Researcher: Which surface of the target does the antibody cover?

Modeller: The target is an Rrf2 family transcriptional regulator from a candidate division WOR-3 bacterium. The Fv covers the end of one helix, the loop after it, and neighbouring patches including the C-terminal tail. Structures and outcomes here are all computed, and no experiment confirms them.

Researcher: The target sequence is MVKISQKTRYAVRALIRLSTYGNEGTTLKQISFKENIPLKFLEQIFSALVKAGILESKRGAEGGYRLKKDLSEITLYEVMKALREDVKLARCFDFVKKECPLAEYCSVESFWKELQNKITKIFEETTLGRK

The starting Fv, numbered sequentially along its heavy chain (HC) and light chain (LC), is VH: QVQLVQSGAEVKKPGASVKVSCKASGYTRGTNLMHWVRQAPGQGLEWIGKIATSYGITHFNQKFEDRATLTVDRSTSTVYMELSSLRSEDTAVYYCAKESTKGIEYWGQGTTVTVSS VL: DIQMTQSPSSLSASVGDRVTITCRTSGNAKRRIAWYQQKPGKAPKLLIYNADKLADAVPSRFSGSGSGTDYTLTISSLQPEDFATYYCQHSSAETYTFGGGTKVEIK

What happens with HC S54Y plus HC I57M, in CDR-H2?

Modeller: HC S54 grazes target R130, and HC I57 rests on target T20. Computed binding goes down sharply. The mutant has no reliable pose, so neither mutation can be singled out, and the starting design remains our reference.

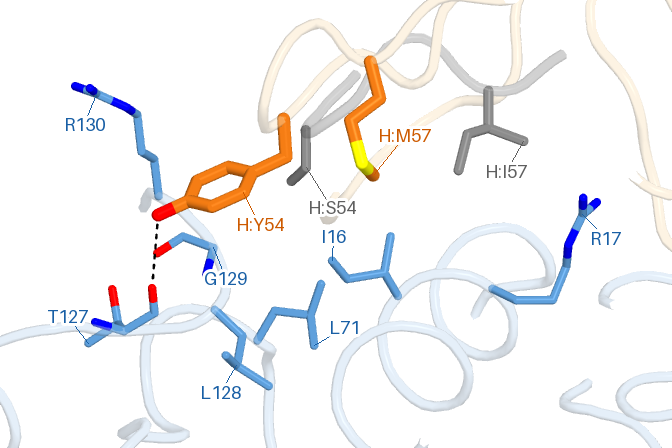
HC S54Y and I57M near target I16, R17, L71 and R130, with old side chains gray, new ones orange and target residues blue. Throughout, dashed lines are the polar contacts of just the one model drawn; the text goes by what most predictions agree on, which may be fewer bonds.

Researcher: And HC Y55F with LC N50K?

Modeller: HC Y55 lies against target I16 and R130 and hydrogen-bonds to the L128 backbone, while LC N50 brushes target E24. Computed binding goes down, and the pose is uncertain. Losing the tyrosine hydroxyl could matter, but so could the added lysine.

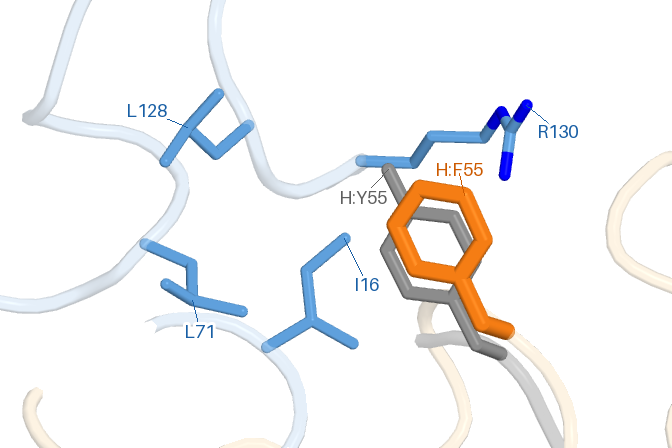
HC Y55F with target I16, L71, L128 and R130.

Researcher: What about LC A93S and LC Y96H, in CDR-L3?

Modeller: LC A93 sits against target Y21, and LC Y96 has no lasting contact. This pair sends computed binding up and becomes the reference. The serine keeps Y21 and hydrogen-bonds to the target's G25 backbone, although HC K50 loses its bond to the T20 backbone. A small polar residue plausibly suits this loop, but the histidine might contribute indirectly.

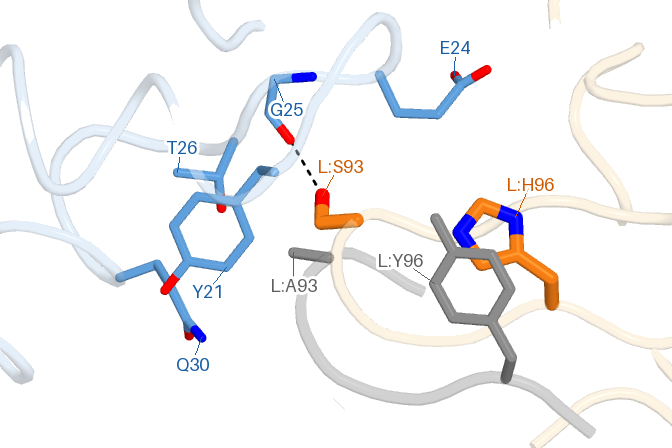
LC A93S and Y96H beside target Y21, E24, G25 and T26.

Researcher: How does HC I57V with LC S91G fare?

Modeller: The isoleucine touches target T20, and the serine touches target E24. Computed binding holds about level, so the reference stands. Valine still reaches T20, glycine hardly meets E24, and HC R29 gains a salt bridge to target E73. Both trims seem tolerated, unless their effects cancel.

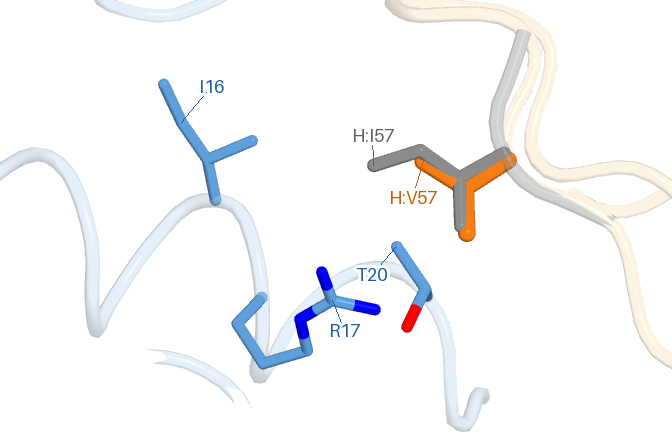
HC I57V with target I16, R17 and T20.

Researcher: What does HC T101R do in CDR-H3?

Modeller: In the reference, the threonine only skims target N23 and R66. Computed binding goes up, and the arginine is carried forward. Its backbone hydrogen-bonds to N23, and it also bonds to the target backbone at L67 and K68. That longer polar reach probably outweighs the like charge of nearby R66.

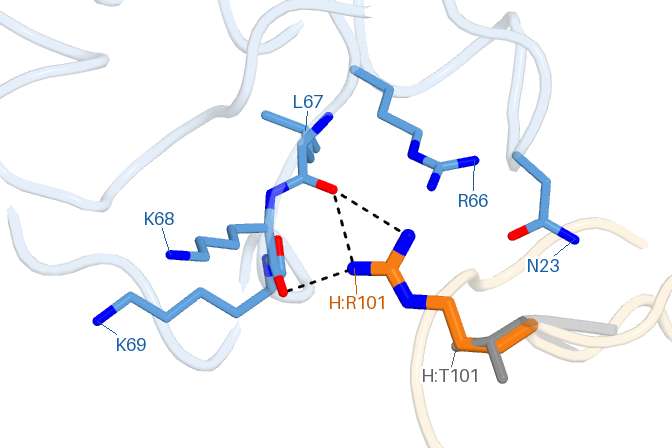
HC T101R with target N23, R66, L67 and K68.

Researcher: Suppose we add HC S54D and LC K30D.

Modeller: HC S54 lightly touches target L71, G129 and R130, and LC K30 forms a salt bridge with target E62. Up goes computed binding, making this the reference. HC D54 settles against L71 and R130 and hydrogen-bonds to the R130 backbone, whereas LC D30 gives up the bridge and just grazes target A61. HC R101 trades its L67 and K68 bonds for a salt bridge with target D70, and HC G30 and R74 gain bonds to target D70 and K131, respectively. An acid may suit the basic tail, though the two mutations share the credit.

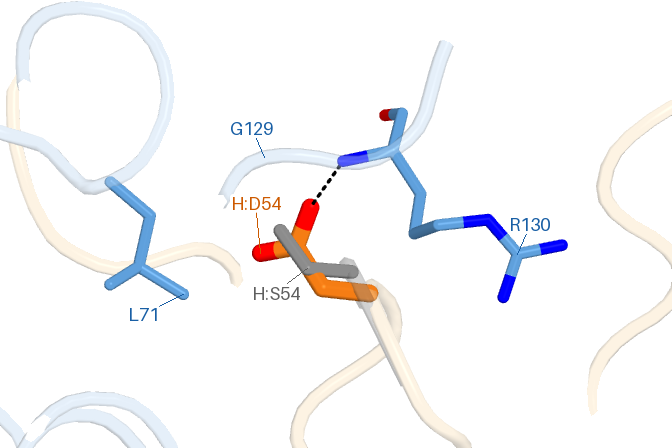
HC S54D with target L71, G129 and R130.

Researcher: What follows from HC L33F with HC Y55F?

Modeller: HC L33, in CDR-H1, nestles against target T20 and G22, while HC Y55 still spans I16, L128 and R130. Computed binding goes far down, with no trustworthy pose. Crowding at 33 and the missing hydroxyl at 55 are both possible causes.

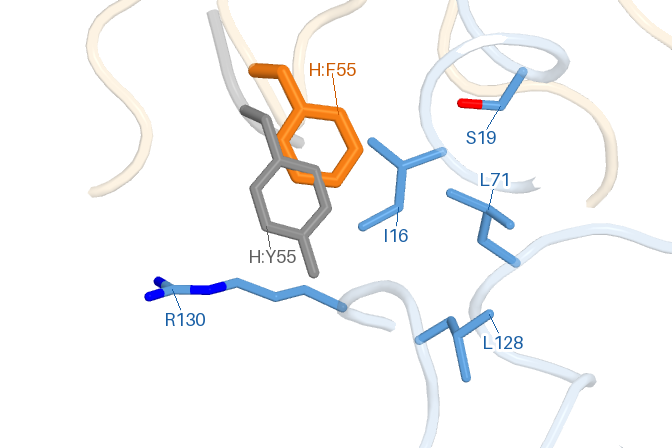
HC Y55F with target I16, S19, L71, L128 and R130.

Researcher: And HC Y55I together with HC S100R?

Modeller: The tyrosine has those same contacts, and the backbone of HC S100 hydrogen-bonds to target N23. The result is a steep drop in computed binding. No dependable pose emerges, so contacts cannot tell us which mutation matters more.

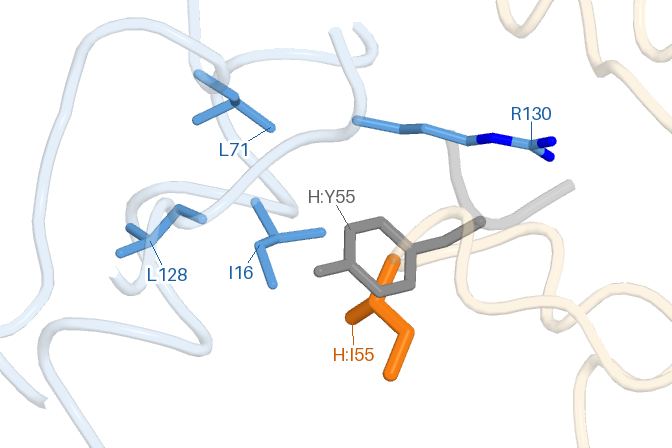
HC Y55I with target I16, L71, L128 and R130.

Researcher: What does HC Y55M do alone?

Modeller: It replaces the ring on target I16 and R130 and the bond to L128. Computed binding goes down by a wide margin. Methionine keeps only I16, and neighbouring HC D54 loses its hold on L71 and R130, although HC K50 gains a bond to the target's Y21 backbone. I infer that tyrosine anchors this loop to the tail in a way a flexible hydrophobic chain cannot.

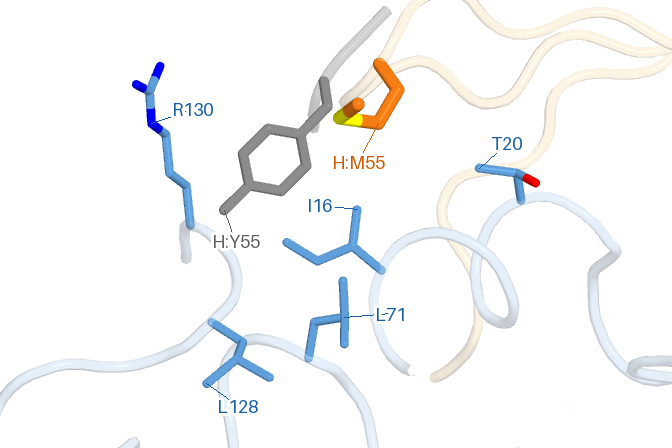
HC Y55M with target I16, T20, L71, L128 and R130.

Researcher: How about HC E99R?

Modeller: This CDR-H3 glutamate hydrogen-bonds to both the side chain and backbone of target N23. With arginine, computed binding falls heavily. A new salt bridge forms to target E24, but LC R32 loses its own bridge there. The N23 bonds from HC 99 and S100 disappear, as does the HC H59 bond to the T20 backbone. The arginine seems to take an existing partner while disrupting a network.

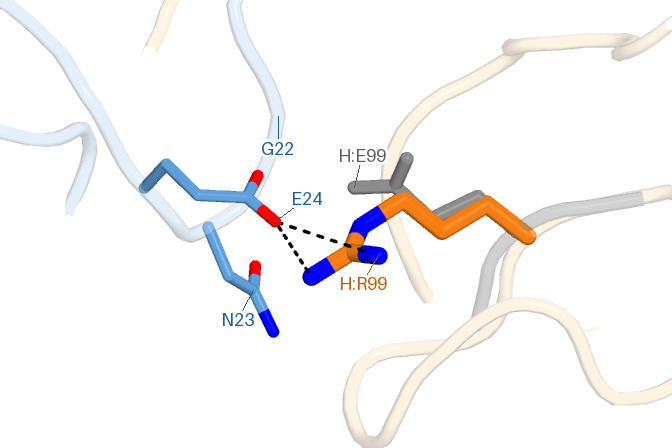
HC E99R with target G22, N23 and E24.

Researcher: And HC L33D by itself?

Modeller: The leucine covers target T20 and G22. Computed binding goes down a long way, and the pose cannot be trusted. A likely reason is that burying a charge there costs hydration without supplying a partner.

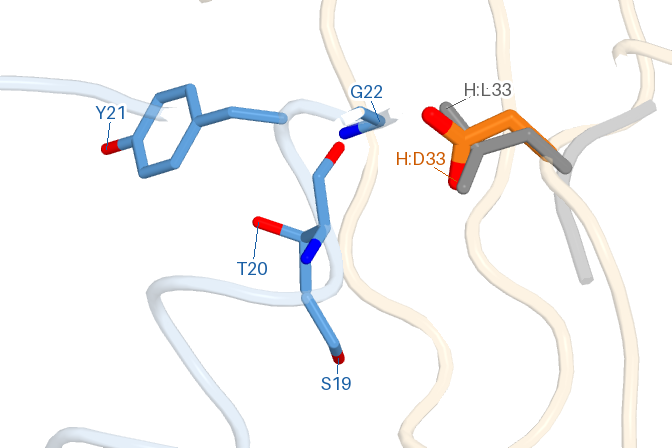
HC L33D, laid onto the reference pose, with target S19, T20, Y21 and G22.

Researcher: What comes of HC I57F?

Modeller: The isoleucine leans on target T20. Computed binding is essentially unchanged, and the reference stays. The ring reaches target R17 as well as T20, while contacts elsewhere reshuffle, including loss of the HC R101 bridge to D70. Taken with valine, this suggests latitude in hydrophobic size here.

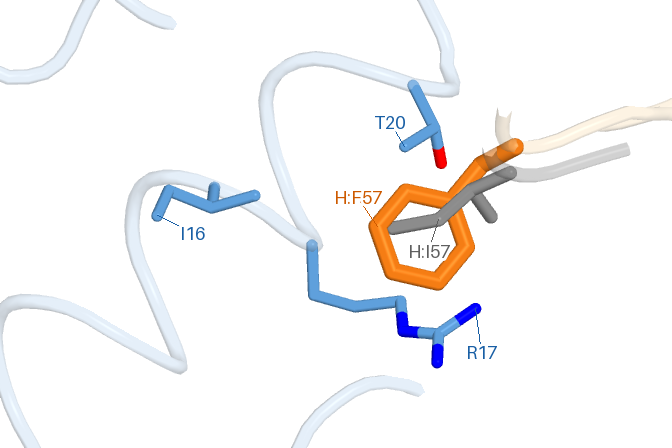
HC I57F with target I16, R17 and T20.

Researcher: What about HC L33T combined with HC Y55F?

Modeller: These replace the leucine on target T20 and G22 and the tyrosine on I16, L128 and R130. Computed binding goes down. Threonine only brushes target S19 and G22, phenylalanine keeps I16 and R130 without the L128 bond, and HC E99 and S100 each lose a bond to N23. Thinner packing and the absent hydroxyl may both contribute.

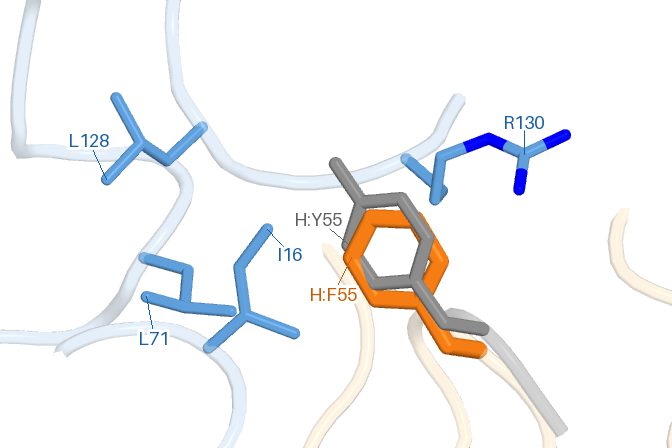
HC Y55F with target I16, L71, L128 and R130.

Researcher: And HC D54S with HC R101T, restoring the starting residues?

Modeller: The aspartate holds target L71 and R130, and the arginine engages target N23 and D70. Reverting them takes computed binding down. Serine barely reaches L71 and R130, and threonine barely reaches N23. This supports the pair's value without isolating the aspartate's part.

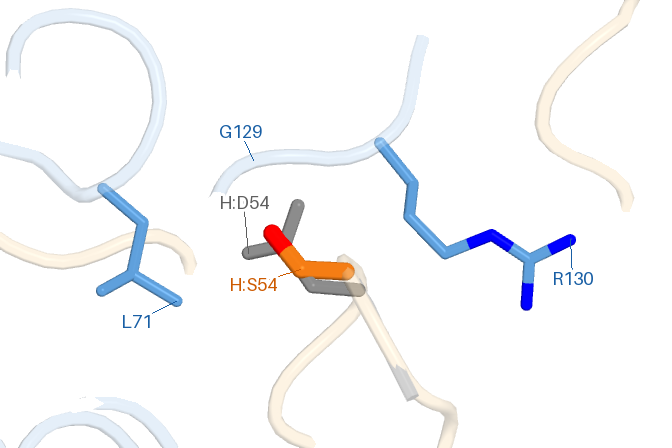
HC D54S with target L71, G129 and R130.

Researcher: Which design is best overall?

Modeller: The one carrying HC S54D and T101R with LC K30D, A93S and Y96H. Its computed binding is far above the start, and its predicted interface is moderately confident.

Its sequence is VH: QVQLVQSGAEVKKPGASVKVSCKASGYTRGTNLMHWVRQAPGQGLEWIGKIATDYGITHFNQKFEDRATLTVDRSTSTVYMELSSLRSEDTAVYYCAKESRKGIEYWGQGTTVTVSS VL: DIQMTQSPSSLSASVGDRVTITCRTSGNADRRIAWYQQKPGKAPKLLIYNADKLADAVPSRFSGSGSGTDYTLTISSLQPEDFATYYCQHSSSETHTFGGGTKVEIK

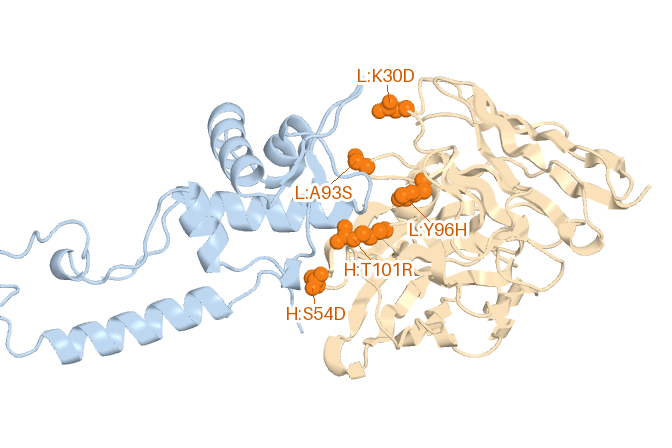
The final complex, with the target pale blue, the binder pale orange and side chains that differ from the start as orange spheres.

Researcher: So what does this target want from a binder?

Modeller: The predictions favor tyrosine at HC 55, against target I16 and R130 and bonded to the L128 backbone, and leucine at HC 33 over T20 and G22. They favor glutamate at HC 99 for target N23 and a long basic side chain at HC 101 near D70. Aspartate at HC 54 by the tail and serine at LC 93 by Y21 also look useful, though each comes with a companion mutation. HC 57 accepts several hydrophobic sizes against T20. The predictions argue against replacing HC Y55, putting an acid at HC 33, or reversing the charge at HC 99, even for a new salt bridge.